Editing a nanobody against a DUF7343 domain-containing protein

The target was a DUF7343 domain-containing protein, with this sequence: MKTYYAPGNGNGRENTAVVLKTLKPEERSIVNVLDAHGGTYLQKYITREAGLSRLKTHRMVAALSERGIVQVEKYGNTNQVKLAKWFHDGMHQP

The starting nanobody, numbered sequentially along its chain: QVQLQESGGGLVQAGGSLRLSCAASGNTSGLYIMGWYRQAPGKEREFVAAIFRTGDTAYADSVKGRFTISRDNAKNTVYLQMNSLKPEDTAVYYCASLNDGYWGQGTQVTVSS

Folding the sequences together gives this model.
Amino acid sequence: MKTYYAPGNGNGRENTAVVLKTLKPEERSIVNVLDAHGGTYLQKYITREAGLSRLKTHRMVAALSERGIVQVEKYGNTNQVKLAKWFHDGMHQP
Amino acid sequence: QVQLQESGGGLVQAGGSLRLSCAASGNTSGLYIMGWYRQAPGKEREFVAAIFRTGDTAYADSVKGRFTISRDNAKNTVYLQMNSLKPEDTAVYYCASLNDGYWGQGTQVTVSS
């Protein structure tokens, strides 16, 4: 049974803030690049803009995906990386 | 579509221990990040601890070293082991899915001096 007195939008912002504090610097850079591009971007471009190696970007994106922070979909010879909706929404809640 | 049920609250003396449980039911496949919040009377709710599906954890500074969060994925259950309890830990403790925004009804923890 779930309760209905818990705050809505405030919970999303609060939950996202908790998760943001757990990010390694390089993971935070990837999240920031994604956010700058509306929450979705190609992994090959994330590599360039985050200033990381291709291998490190791959590892960090995989780690973020396993934690439920991003979703990854194959897109030609690269990946499309998308911030999870709950996380992206929480970053932009007033 | 997900229900969270806390248990294990009660009255305990300062310095004592309690273990809270949070059983999840329904469509639990999307529970990536589970955690505990608490709210004392007249105060804002505060974050206590979180655990990712990967096993990674995060803690509020006020509970680090005293509280341990864990999960048993086979039972869809999250635990909060609370040691070295203080009167300041007195609150209603809520289990939550941080990524979905589901909440339990809360369980009262009272720590007497």

Every structure here, and every gain or loss in binding, was a computational estimate rather than a measurement.

The first candidate, Y32G with Y102N, was predicted to bind the target far worse than the starting sequence. The binder's Y32, in CDR1, had rested against target R67 and G68, while Y102 in CDR3 had no consistent partner. Glycine removed the ring and freed the backbone, which may explain why no reliable complex emerged.

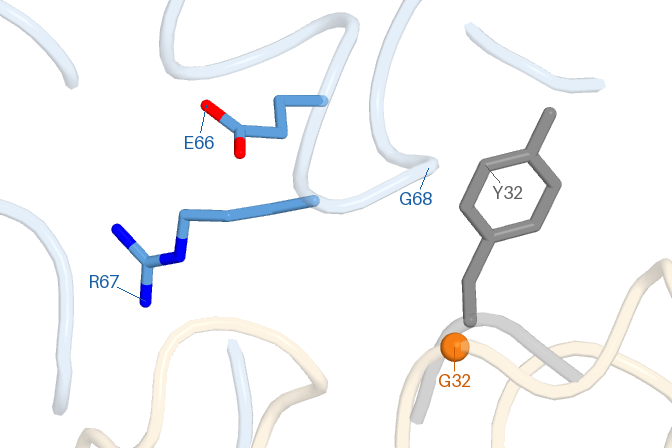
Y32G beside target E66, R67 and G68, with the old side chain gray, the new one orange and target residues blue. Only one of the repeated predictions is pictured each time, with dashes for its possible hydrogen bonds; some don't hold up in repeat predictions, and the text doesn't count them.

With F52G and L98R present, the modelled hold on the target loosened sharply, leaving no trustworthy pose. F52 in CDR2 had covered target V19, T22 and R67. L98 in CDR3 had lain against target N15 and V18, with its backbone hydrogen-bonded to N15. Stripping one hydrophobic side chain and charging another probably suited this largely nonpolar helix face poorly.

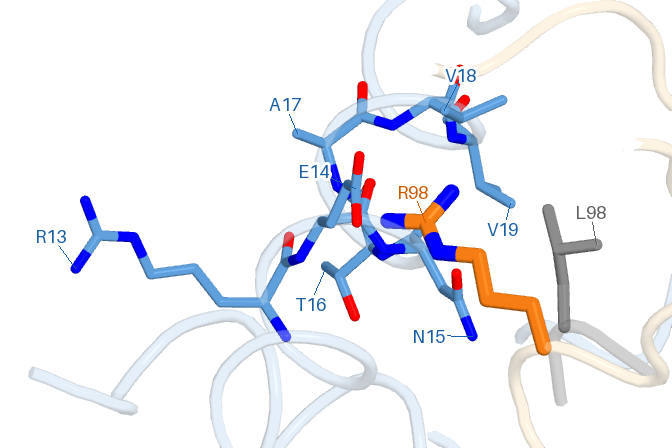
L98R, overlaid on the earlier pose, beside target R13 through V19.

I33P with F52E severely compromised predicted affinity, and the binding mode became uncertain. I33 in CDR1 had leaned on target W86, and proline could have distorted that loop. Glutamate at 52 might in principle pair with target R67, but it would also put a charge against V19.

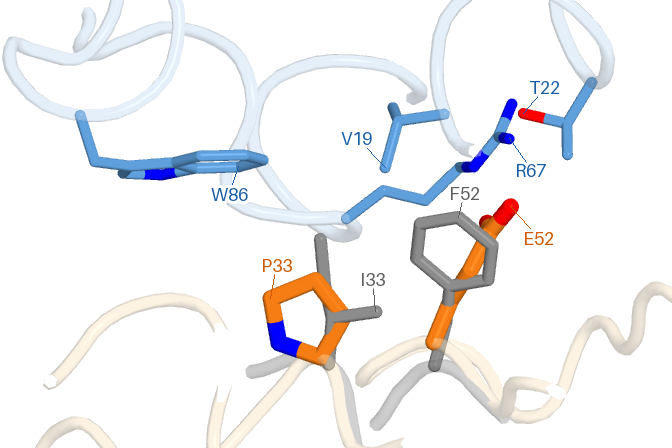
F52E and I33P, overlaid on the earlier pose, with target V19, T22, R67 and W86.

The Y32N, D56P and Y102M variant bound worse in the prediction. The smaller N32 only grazed target R67 and G68. Position 56 in CDR2 remained at the fringe of R67, and 102 still lacked a regular partner. The binder also shifted, taking its F52 off target V19 and T22, so the cost seemingly spread beyond the edited sites.

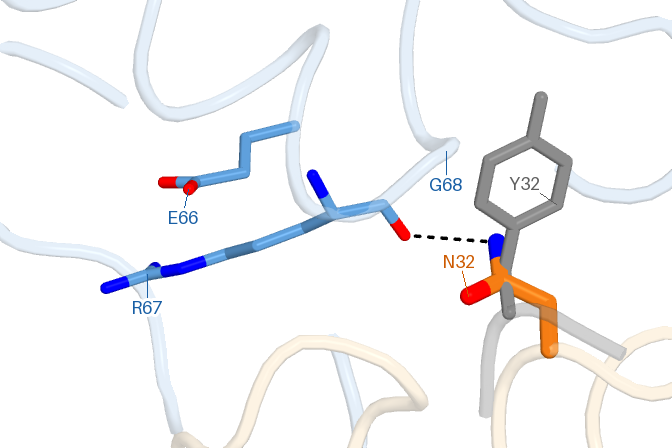
Y32N next to target E66, R67 and G68.

Once Y32I and N99P were in place, the predicted grip weakened greatly, with no dependable placement on the target. Branched isoleucine was presumably a poor substitute for a flat ring lying on target R67 and G68. N99 in CDR3 had sat against target W86, and proline there would have constrained the backbone right beside the hydrogen bond made by binder residue 98.

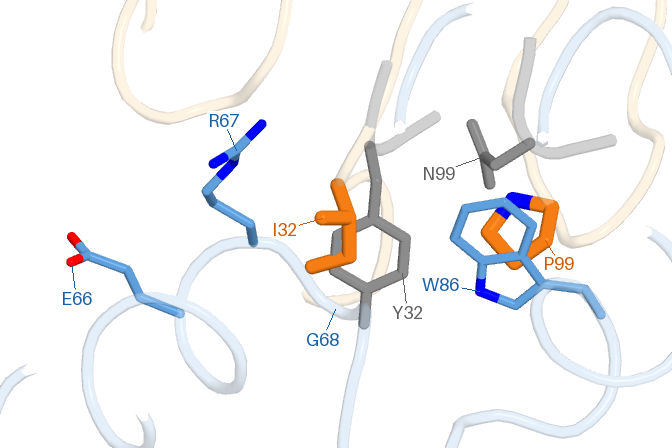
Y32I and N99P with target E66, R67, G68 and W86.

I33Y with L98Y cost a great deal of computed affinity. No convincing complex formed to show what became of the old contacts, I33 with target W86 and L98 with target N15 and V18. Both edits added bulk and a hydroxyl, so crowding or a buried polar group was a plausible cause.

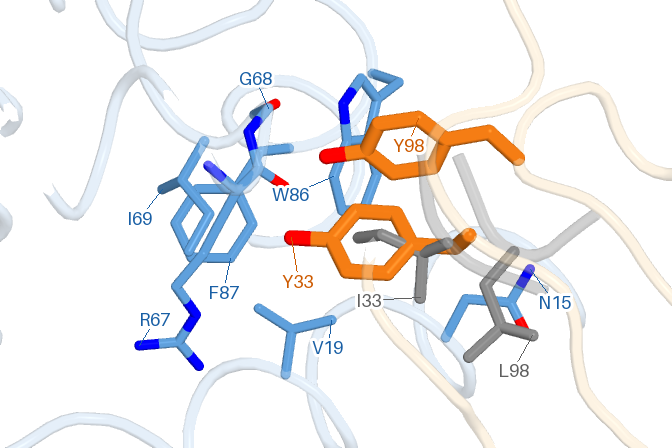
L98Y and I33Y, overlaid on the earlier pose, near target N15, V19, R67 and W86.

The Y32F and I33F variant was expected to bind far more weakly, and its pose was unresolved. Y32F kept the ring that had met target R67 and G68 and dropped only the hydroxyl, whereas I33F put a larger side chain where isoleucine had met target W86. The added bulk looked the likelier problem, though the edits were not tested separately.

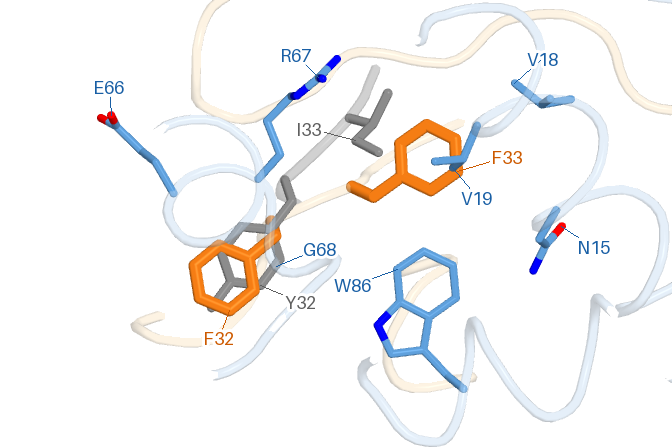
I33F and Y32F near target V19, R67, G68 and W86.

With L98F, D100H and Y102I present, the modelled hold tightened. F98 kept the backbone hydrogen bond to target N15 and still lay against N15 and V18, now with a broader nonpolar surface. Residue 100 in CDR3 had no lasting contact before or after, and I102 newly brushed target T3 and Y4. A fuller fit at 98 was a reasonable explanation, but credit belonged to the set. All three edits were carried forward as the parent sequence.

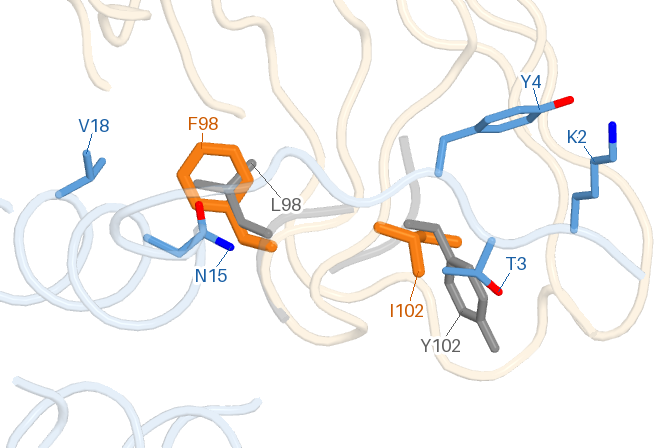
L98F and Y102I with target K2, T3, Y4, N15 and V18.

Y32L, S97T and I102V together lowered predicted affinity relative to that new parent sequence. L32 still met target G68 but no longer covered R67, and the shorter V102 gave up the light touch on target T3 and Y4. Position 97 in CDR3 just skimmed target N15 either way. A tyrosine ring can lie along an arginine side chain, and leucine apparently could not replace it.

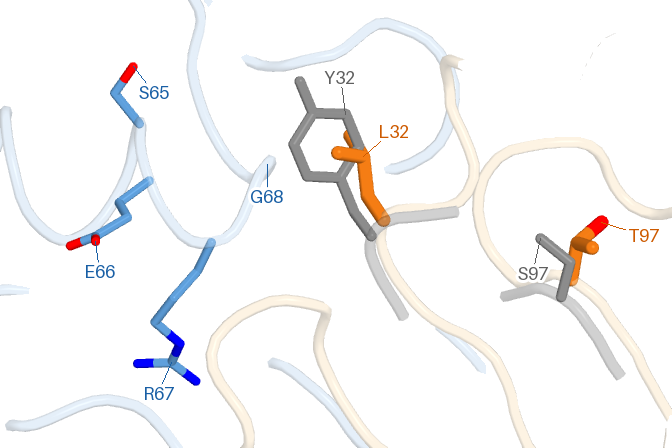
Y32L and S97T, shown with target S65, E66, R67 and G68.

The T54D and S97T variant bound far worse, by the computed estimate. T54 in CDR2 had nestled against target E66, whereas D54 made only glancing contact with E66 and R67, perhaps because the two acids repelled each other. T97 remained marginal to target N15. The pose moved, and the binder's framework W103 came away from target A6 and N11.

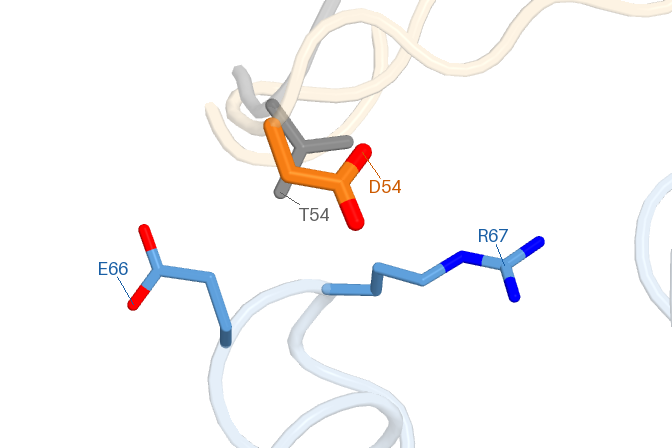
T54D beside target E66 and R67.

When Y32G, T54P and F98Y were combined, the predicted hold slackened drastically and no credible pose remained. The candidate lost the ring facing target R67 and G68, stiffened the loop facing E66, and added a hydroxyl near N15 and V18. Any of these could have been responsible.

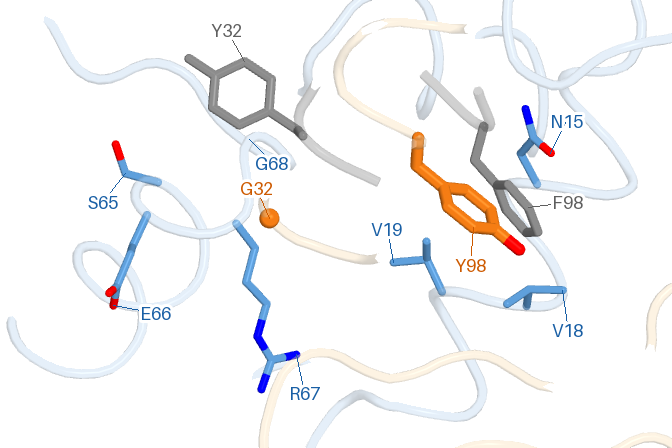
F98Y and Y32G near target N15, V18, V19, R67 and G68.

I33L, F98L and N99G cut modelled affinity steeply, leaving the complex ill-defined. Leucine at 98 had been compatible with target N15 and V18 in the starting sequence, so that reversion alone seemed an unlikely cause. Suspicion fell more on 33 and 99, which had both touched target W86: one changed its branching and the other lost its side chain.

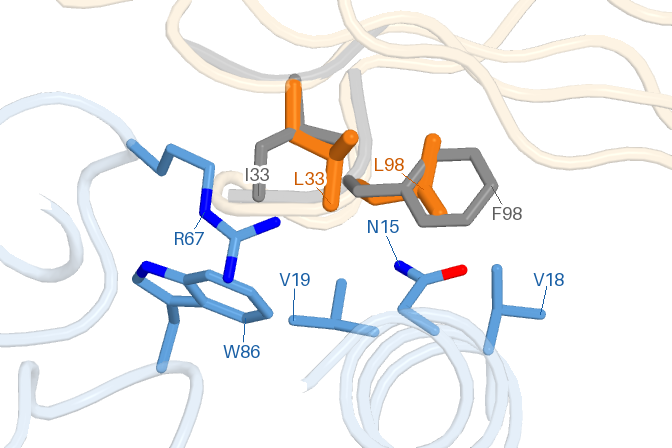
F98L and I33L, overlaid on the earlier pose, with target N15, V18, V19, R67 and W86.

The A50L and I102T variant was predicted to bind better. A50 in CDR2 had only just reached target V18, while L50 extended lightly to V19 and T22 as well. T102 had no persistent contact, giving up target T3 and Y4. The binder settled differently, bringing its I33 onto target V19 and lifting its W103 off A6. Leucine may have filled spare room over the nonpolar helix face, although its effect was not isolated. Both edits joined the parent sequence.

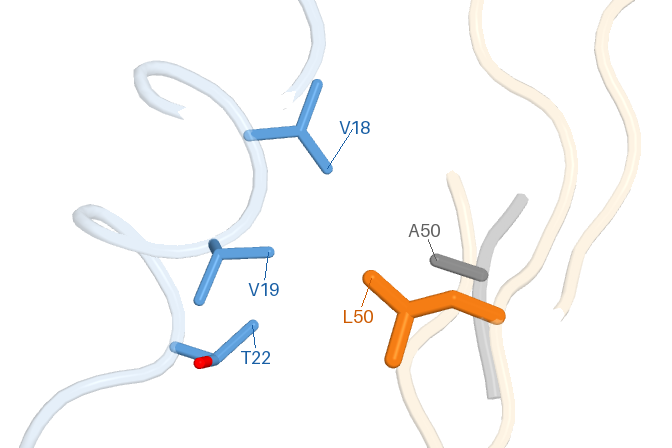
A50L facing target V18, V19 and T22.

With T54S and G101A added to this parent sequence, the computed hold loosened greatly. Serine lacked threonine's methyl group and lost the contact with target E66. In CDR3, G101 had skirted target N11 and N15, and A101 skirted G12 and N15 instead. The binder's F52 also left target V19, suggesting that even small changes could unsettle the central contacts.

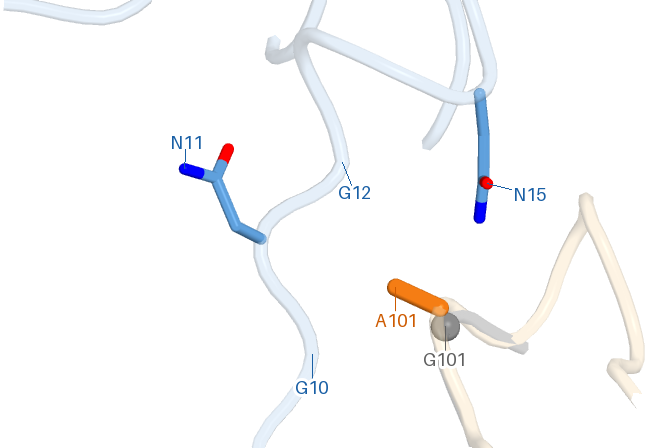
G101A near target G10, N11, G12 and N15.

Y32A, F98L and N99G heavily reduced predicted affinity. All three side chains shrank, and the interface thinned accordingly. A32 hardly reached target R67 and G68, and G99 hardly reached W86. L98 stayed on target N15 but lost V18 and the backbone hydrogen bond, while the binder's F52 slipped off V19.

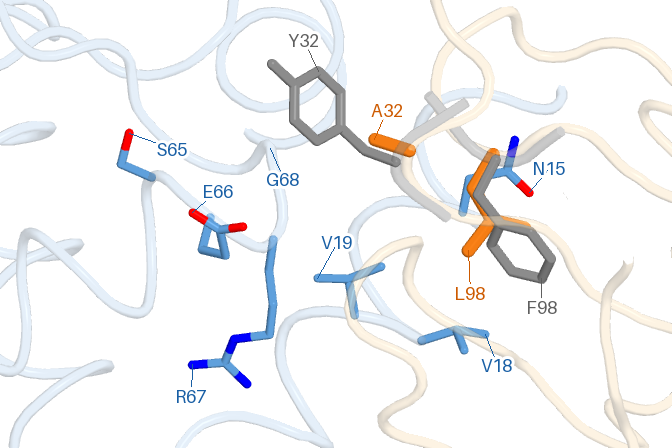
F98L and Y32A near target N15, V18, V19, R67 and G68.

The A58F, F98W and N99I variant bound much worse in the model, with no settled orientation. A58 in CDR2 had sat at the edge of target T22, F98 against N15 and V18, and N99 against W86. Enlarging 58 and 98 while introducing a branched residue at 99 may have overfilled the interface.

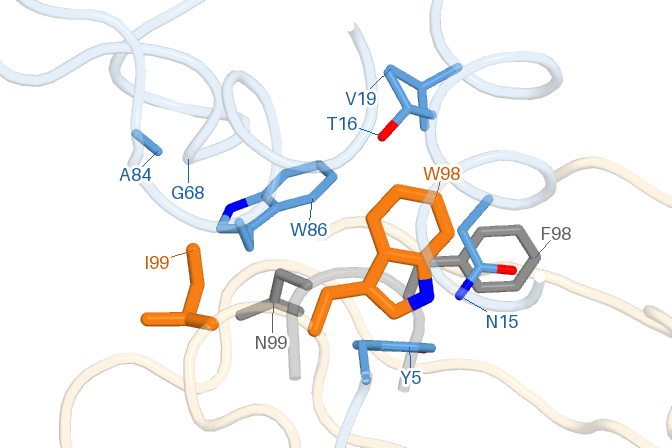
F98W and N99I near target N15, V19, G68 and W86.

Given Y32R, I33P and F98W, the expected grip fell away sharply, and the pose could not be trusted. Arginine at 32 would have brought a like charge toward target R67. Proline replaced an isoleucine that by now touched both target V19 and W86, and tryptophan may have been too large for the site at N15 and V18.

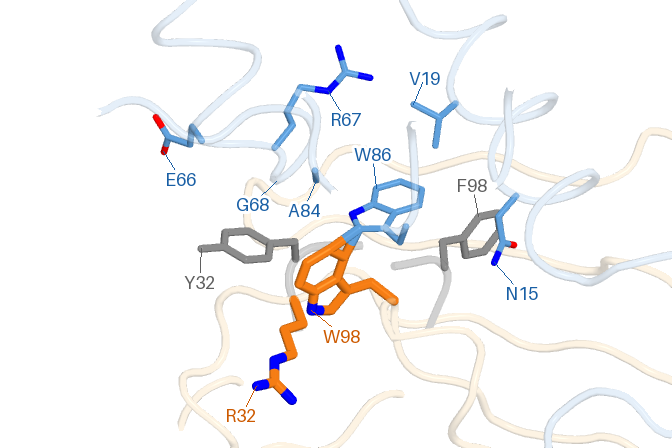
F98W and Y32R near target N15, V19, R67, G68 and W86.

L50F with F98Y strongly compromised modelled affinity. F50 actually pressed more firmly on target V18, V19 and T22 than leucine had. However, Y98 traded target V18 for V19 and lost the backbone hydrogen bond to N15. The binder's I33, Y37 and F52 also lost their packing against target V19, E14 and T22, respectively. The larger side chains seemed to gain contact at their neighbors' expense.

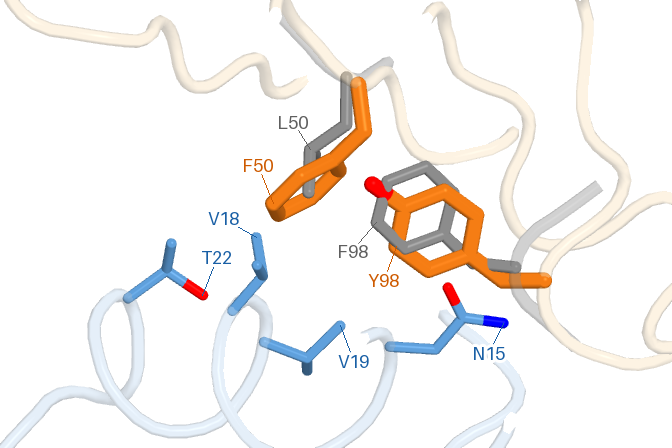
F98Y and L50F against target N15, V18, V19 and T22.

The F52I, F98K and N99Y variant was predicted to bind far worse and yielded no reliable complex. It removed the ring spanning target V19, T22 and R67, placed a charge near V18, and enlarged the residue facing W86. Losing both phenylalanines from the helix face was a plausible cause.

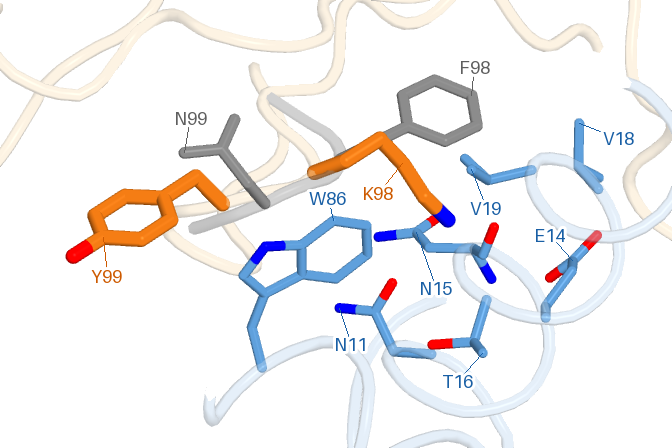
F98K and N99Y, overlaid on the earlier pose, near target E14, N15, V18, V19 and W86.

The best design overall carried A50L, L98F, D100H and Y102T. It had a confidently modelled interface and was predicted to bind far better than the start.

Its sequence: QVQLQESGGGLVQAGGSLRLSCAASGNTSGLYIMGWYRQAPGKEREFVALIFRTGDTAYADSVKGRFTISRDNAKNTVYLQMNSLKPEDTAVYYCASFNHGTWGQGTQVTVSS

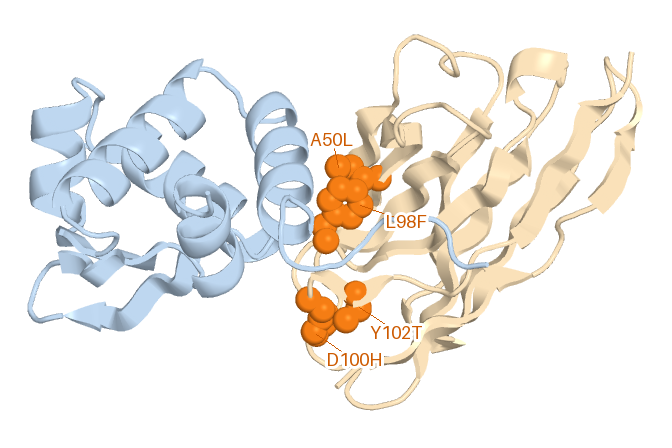
The whole final complex, with the target pale blue, the binder pale orange and side chains that differ from the start as orange spheres.

For this target, the predictions favored close-fitting hydrophobic cover over the helix bearing N15, V18, V19 and T22. On the binder, that meant F52, F98 with its backbone hydrogen bond to N15, and I33 bridging V19 and W86, supported by L50 and framework F47. Around that center they favored Y32 against target R67 and G68, T54 against E66, and N99 against W86. The unedited framework supplied the rest: Y37 hydrogen-bonded to target N15, R45 formed a salt bridge with E14, and R45, Y94 and W103 gathered around target Y5. Binder positions 100 and 102 changed without gaining firm contacts, so their preferences remained unclear.

Every candidate combined edits, which left single-residue rules as inferences. With that caveat, the predictions favored leaving binder positions 32, 33, 52, 54 and 99 alone, and avoiding charge at 52 or 98, an acid facing target E66, and glycine or proline at the main loop contacts. They also favored moderate bulk over the helix: leucine rather than phenylalanine at 50, and phenylalanine rather than tyrosine or tryptophan at 98.